The starting design is a 72-residue helical minibinder whose second and third helices lie against loops and short helical stretches of its target, a nucleotidyl transferase of the AbiEii/AbiGii toxin family from Acidimicrobiia.

Target sequence: MTADGSDGFDPDLILAVLDAHGVEYLLVGGIAARAYGAQRRTADVDCVPNTTIENLERVSAALRDLKARLRVGGMTDEEARQLPVQLNAATLAAFGSSTWMTDAGPLDLLVELRDRAGGRHTYNDLVGRAVRYEVGDLTVVLASLDDIIASKEFAGREKDRDGLPELMQLQQRLHDDGSP

Starting binder sequence: NDLKEEYRKLMGELEKKADEDIEKAFELMPEIFYLLNESIEEYGDEEAKKQLFKFNKIYNKLEARKRREEEQ

Backbone model:
Amino acid sequence: MTADGSDGFDPDLILAVLDAHGVEYLLVGGIAARAYGAQRRTADVDCVPNTTIENLERVSAALRDLKARLRVGGMTDEEARQLPVQLNAATLAAFGSSTWMTDAGPLDLLVELRDRAGGRHTYNDLVGRAVRYEVGDLTVVLASLDDIIASKEFAGREKDRDGLPELMQLQQRLHDDGSP
Amino acid sequence: NDLKEEYRKLMGELEKKADEDIEKAFELMPEIFYLLNESIEEYGDEEAKKQLFKFNKIYNKLEARKRREEEQ
């Protein structure tokens, strides 16, 4: 039987640590889609945090507990370790969106989602449409399925387009059910 | 690639603003970071890797200067 590094992805641990630090964030991307019922697999956690300095301090503390290292696609771990990165709120603010490898797997911090027209939607723009969802003992806040779909339509990458049909079916079912 | 021209221009502006206007320097940084990461991810851009190292050194310098100014 093969065993590989995929055993290291523990999104529930990532969410629990964010919650334990009181981080204000919206869950987006594939994990949020799975909460809506999507079957498509995902290998990272994507979130849109509130970018106030106070909240970024909480994000940085959570990242330190998860032993986060800056992740840059196309760099080896050895190359990335040479970067003189200090993990604190000021660094997160200066980077904007960033990707981290944690002991529980990859975590992406996004400062915004784009709508179909390319309009920028931050935490404050998205939170009023967000949906509360129960994951075990945690309550997480999901970006709306509409906002997730619009973001993938804007991005237009092959992987985003490939996942859209399932999301649109989920969207239609939620609309038809009238939302309990 | 097209990203090279963009980040080279913005890195030059960052280096200039770092000496002149710390607020403007910080405002440039998220777009620069995005462009460098995209070029590395899309093309394996070795120049962008070196620029990302420089970017982080400039950030550390600016942060240290801002902290000193707040103490005075």

The binder's second helix reaches the target's Leu70, the loop from Val72 to Met75, and Ala94 and Phe95. Its third helix runs past the target's Glu79 and Pro84 toward Thr91. All structures and binding outcomes here are computed predictions, and none has been measured. Each mutant alters one binder residue of the running best, initially the starting design, and is compared with it.

The first mutant is Phe53Ile, in the third helix, where the phenyl ring rests on the target's Gln82, Leu83 and Pro84. Predicted affinity decreases, and the model cannot place the binder reliably. Isoleucine branches at its β-carbon, close to the backbone, and may fit this patch poorly.

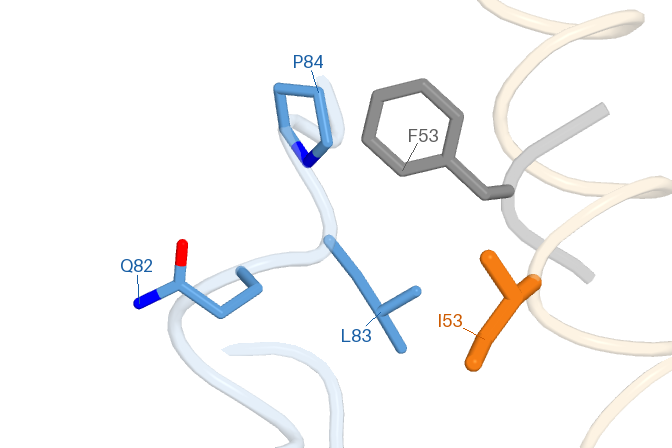
Phe53Ile beside the target's Gln82, Leu83 and Pro84, with the old side chain gray, the new one orange and target residues blue. These views use one predicted model apiece and draw its polar contacts as dashes; the text follows the consensus of the predictions, so the two can differ.

Phe55Ile replaces a ring on the same helix that lies against the target's Phe95. This mutation is predicted to impair binding and leaves the docking uncertain. A smaller aliphatic group probably cannot reproduce the contact between two aromatic rings.

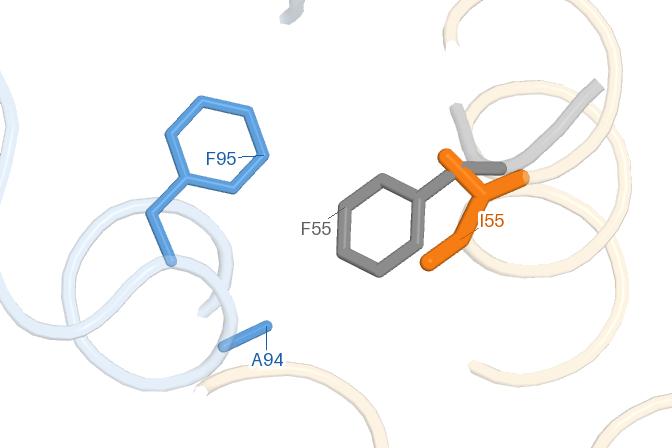
Phe55Ile, laid onto the earlier design's pose, near the target's Ala94 and Phe95.

In the second helix, Ile40Val shortens a side chain that touches the target's Val72, Gly74 and Met75. The mutant is inferior by the score, with no dependable binding mode. Although only one carbon is removed, that reach may be needed to cover the loop.

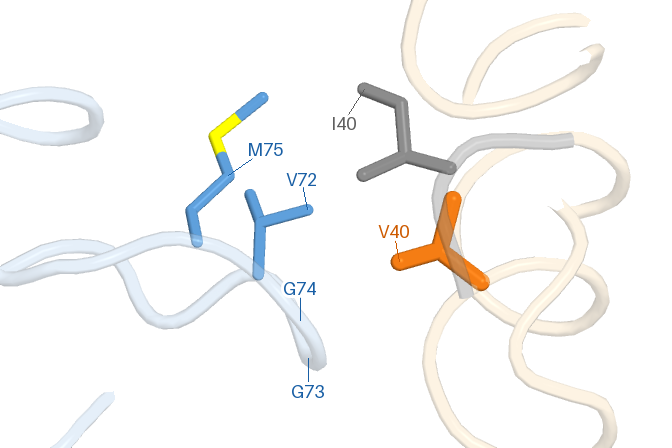
Ile40Val against the target's loop from Val72 to Met75.

Pro30Leu alters a second-helix residue that only grazes the target from Ala93 to Gly96. It is predicted to be harmful, and no convincing complex emerges. Such light contacts explain little, though leucine might crowd the target or change a helix shape that proline sets.

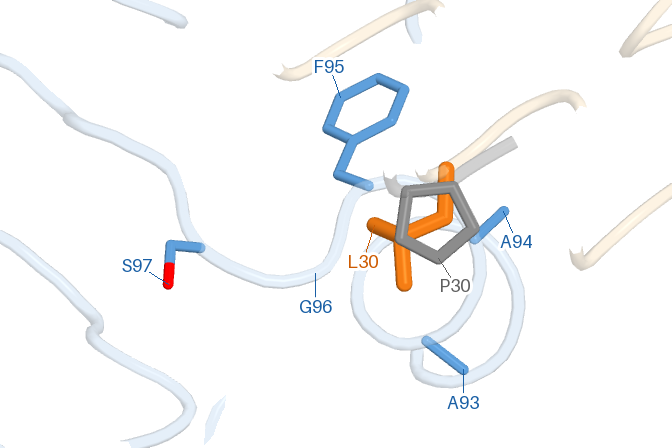
Pro30Leu, superimposed on the earlier design's pose, by the target's Ala93 to Ser97.

Lys49Arg changes a third-helix residue that forms a salt bridge with the target's Glu79, hydrogen bonds to the Gly74 backbone and leans on Met75. Predicted affinity decreases, and the binder's position becomes uncertain. The positive charge is retained, so arginine's longer reach and broader tip are the likelier problem.

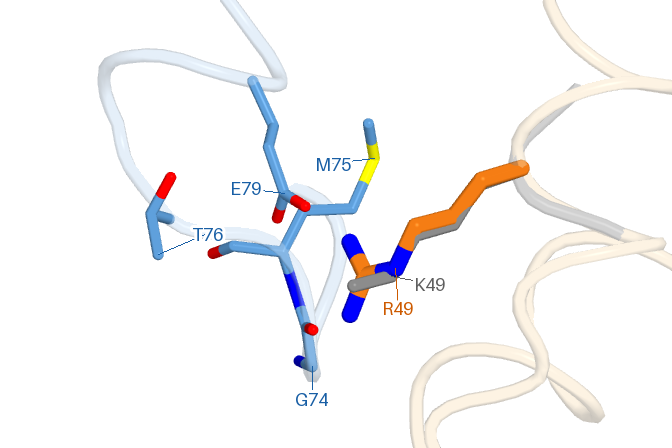
Lys49Arg, laid onto the earlier design's pose, with the target's Gly74, Met75, Thr76 and Glu79.

Asn56Ser trims a third-helix side chain that sits against the target's Pro84. Predicted affinity increases greatly, and this mutant becomes the running best. Serine still touches Pro84, while the binder's Pro30 and Tyr59 both gain contact with the target's Phe95. The smaller residue may let the helices settle more snugly, improving contacts some distance away.

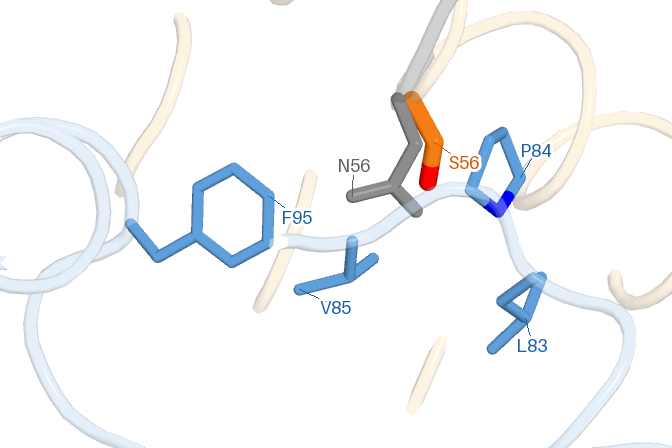
Asn56Ser among the target's Leu83, Pro84, Val85 and Phe95.

With Ser56 in place, Glu41Lys reverses the charge of a second-helix residue that touches the target's Gly73 and shares a backbone-to-backbone hydrogen bond with it. Predicted affinity is essentially unchanged, so Glu41 stays. Both contacts survive, as suits an interaction made through the main chain. Lysine comes near the target's positively charged Arg157, with no evident penalty.

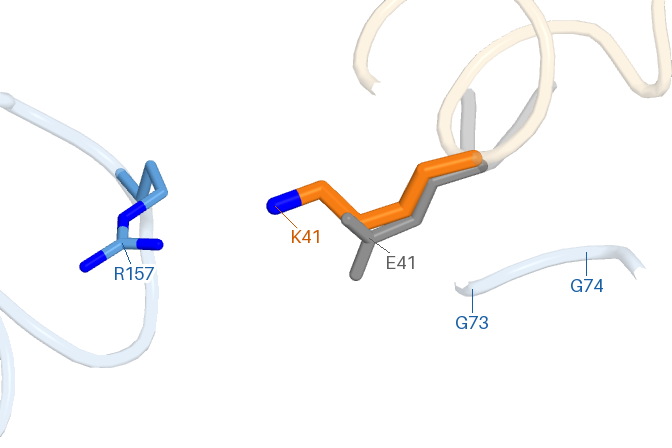
Glu41Lys with the target's Gly73, Gly74 and Arg157.

Tyr59Leu removes a third-helix phenol that hydrogen bonds to the target's Thr91 and to the backbone of Ala90 and Thr91, while contacting Ala94 and Phe95. The mutant is superior by the score and becomes the running best, carrying Ser56 with it. Leucine gives up the hydrogen bonds but still lies against Thr91, Ala94 and Phe95. The binder's Asn60 now reaches the target's Gln86, its Glu63 reaches Asn88, and its Pro30 shifts from Phe95 to Ala94. A compact nonpolar fit seems to be worth more here than the hydroxyl's bonds.

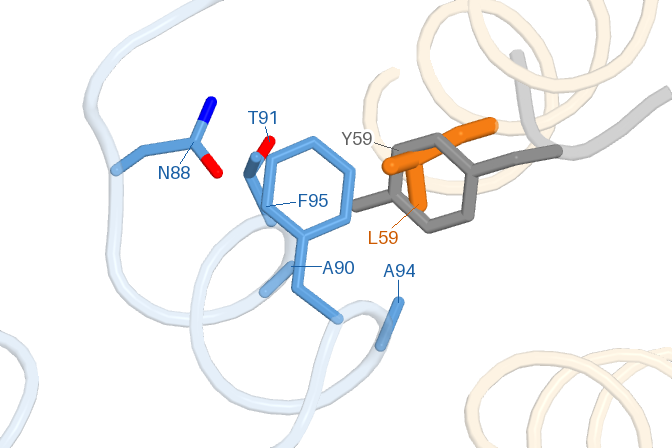
Tyr59Leu beside the target's Asn88, Ala90, Thr91, Ala94 and Phe95.

One helical turn further along, Glu63Val replaces an acid that touches the target's Asn88 and Ala90. The mutation is predicted to be harmless but brings no gain, and it is not kept. Valine touches only Ala90, suggesting that the Asn88 contact is dispensable.

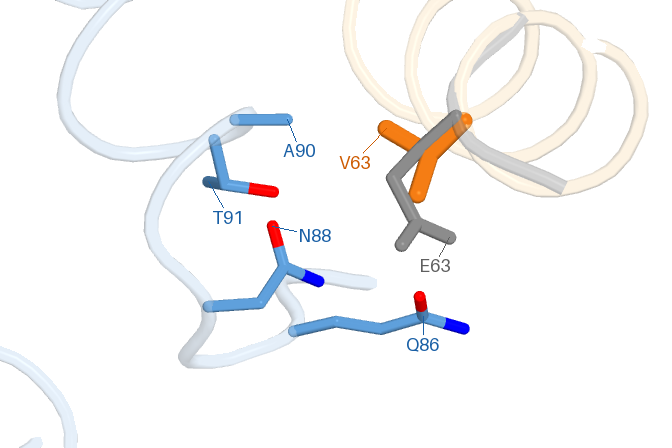
Glu63Val near the target's Gln86, Asn88, Ala90 and Thr91.

Glu41Ala cuts the residue facing the target's Gly73 down to a methyl group. The mutant scores about level with the running best, which stands. The contact and backbone hydrogen bond both persist. With acidic, basic and small residues all performing alike, the main chain appears to do the work.

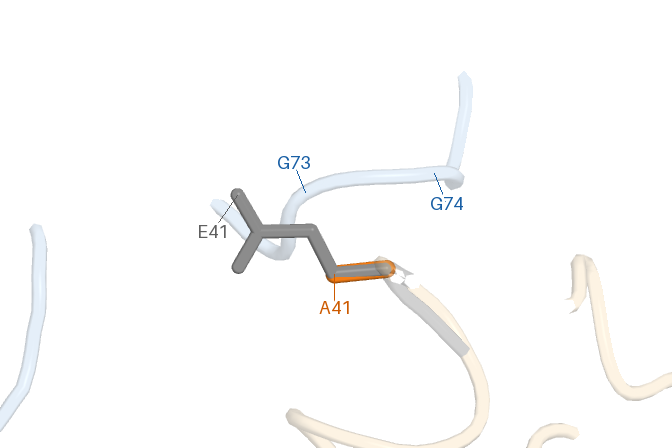
Glu41Ala next to the target's Gly73 and Gly74.

Leu52Tyr puts a ring at a third-helix position that rests on the target's Val72 and Leu83. This is predicted to impair binding, so leucine remains. Tyrosine keeps both partners and also reaches the target's Leu70 and Met75. More contacts need not mean a better fit: the bulky ring may strain the packing or bury its hydroxyl among nonpolar groups.

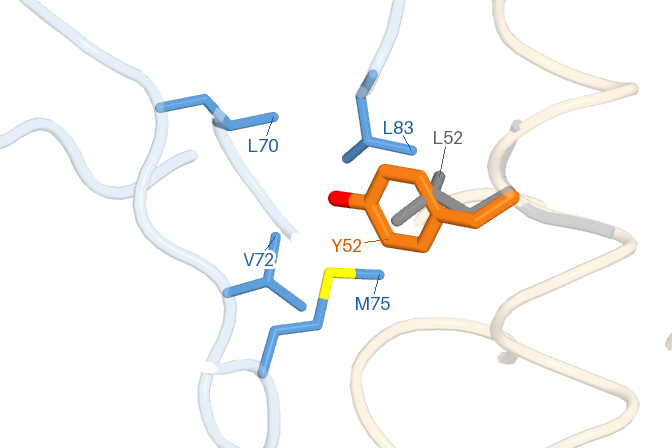
Leu52Tyr among the target's Leu70, Val72, Met75 and Leu83.

Glu63Gln exchanges the acid beside the target's Asn88 and Ala90 for an amide. Predicted affinity holds steady, and the running best is retained. Glutamine still touches Ala90 and hydrogen bonds to Asn88 and Thr91. At the edge of an interface, such bonds may merely replace those made with water.

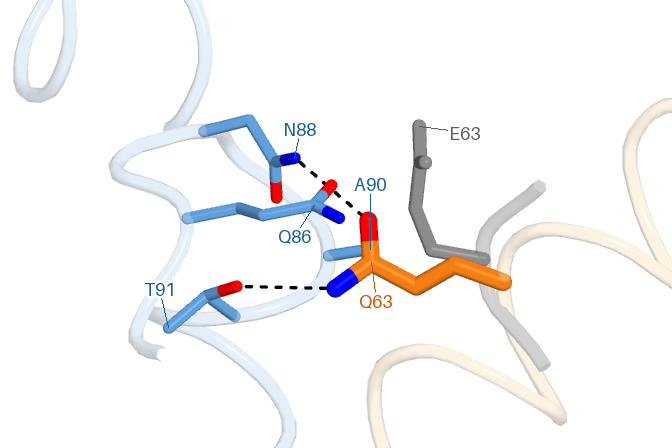
Glu63Gln with the target's Gln86, Asn88, Ala90 and Thr91.

Phe53Leu again replaces the ring lying on the target's Gln82, Leu83 and Pro84. The change is predicted to be harmless, though not helpful, and Phe53 stays. Leucine loses Gln82 but keeps Leu83 and Pro84, so a ring appears unnecessary. Leucine branches further out than isoleucine, which may explain their different outcomes, but isoleucine was tested before Ser56 and Leu59 were present.

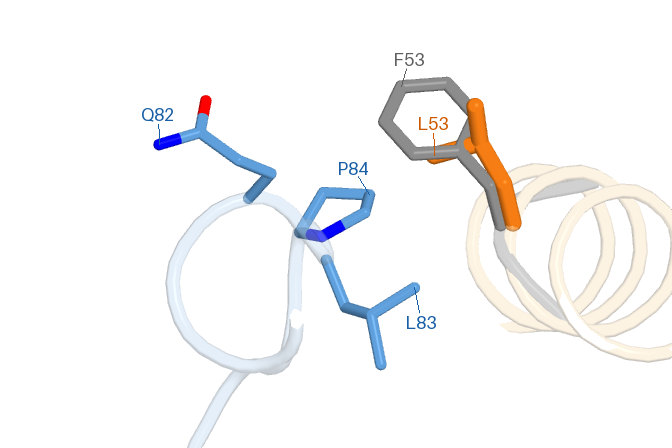
Phe53Leu against the target's Gln82, Leu83 and Pro84.

Leu52Ile rearranges the side chain touching the target's Val72 and Leu83 without changing its size. The mutant is neither superior nor inferior by the score and is set aside. Isoleucine contacts only Leu83. Taken with the tyrosine result, this suggests that modest size and nonpolar character matter more than exact shape.

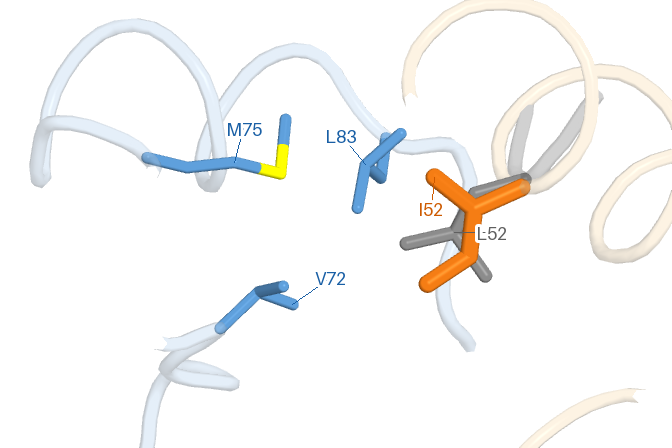
Leu52Ile near the target's Val72, Met75 and Leu83.

Glu63Asp shortens the acid next to the target's Asn88 and Ala90. Predicted affinity barely moves, leaving the running best as it is. Aspartate hydrogen bonds to Asn88 and touches Ala90, while the binder's Leu59 slips away from the target's Phe95. Position 63 seems indifferent to the chemistries tried.

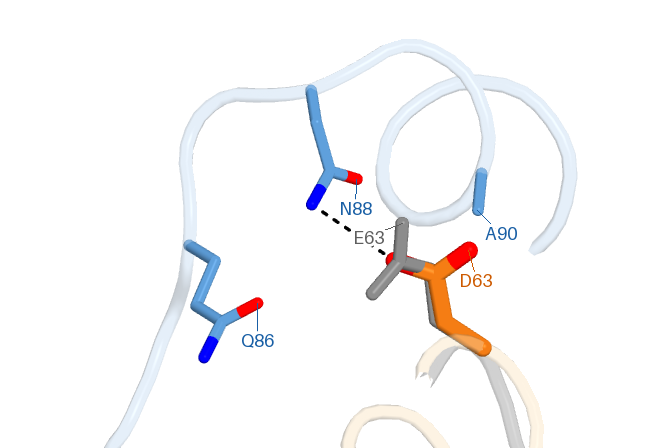
Glu63Asp beside the target's Gln86, Asn88 and Ala90.

Phe33Tyr adds a hydroxyl to a second-helix ring that contacts the target's Leu70 and Phe95. It is predicted to have little effect on binding and is not adopted. Tyrosine keeps Phe95 but loses Leu70, and the binder's Leu59 loses its own contact with Phe95. The retained ring contact may be enough to compensate.

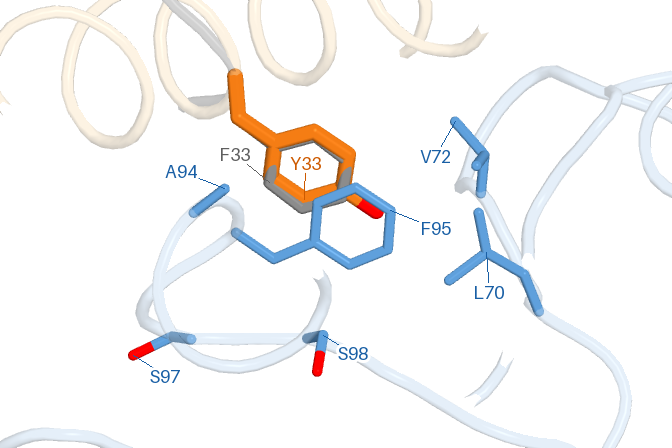
Phe33Tyr with the target's Leu70, Val72, Ala94, Phe95, Ser97 and Ser98.

The best design overall carries Asn56Ser and Tyr59Leu. It is far superior to the starting design by the score, and its interface is modelled with confidence.

Final binder sequence: NDLKEEYRKLMGELEKKADEDIEKAFELMPEIFYLLNESIEEYGDEEAKKQLFKFSKILNKLEARKRREEEQ

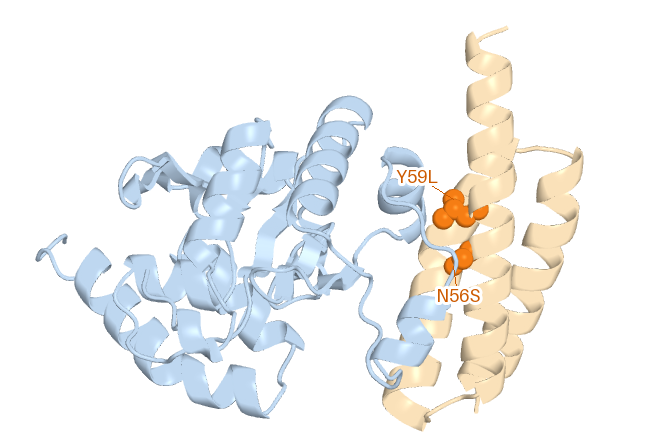
The whole final complex, with the target pale blue, the binder pale orange and the side chains that differ from the start as orange spheres.

For this target, the predictions favor well-fitted nonpolar packing over extra hydrogen bonds. They favor a small residue, serine, at binder position 56 against the target's Pro84, and leucine at 59 against Thr91, Ala94 and Phe95. Around the target's Phe95, they support phenylalanine at binder position 55, either phenylalanine or tyrosine at 33, and proline at 30. The target's surface from Val72 to Pro84 is best met by isoleucine at 40, lysine at 49 opposite Glu79, leucine or isoleucine at 52, and phenylalanine or leucine at 53. Binder positions 41 and 63 accept varied side chains without predicted gain.

The predictions disfavor tyrosine at 52, along with leucine at 30, valine at 40, arginine at 49 and isoleucine at 53 or 55. All but the first were tested only in the starting design, which may have been more easily unsettled than the final one.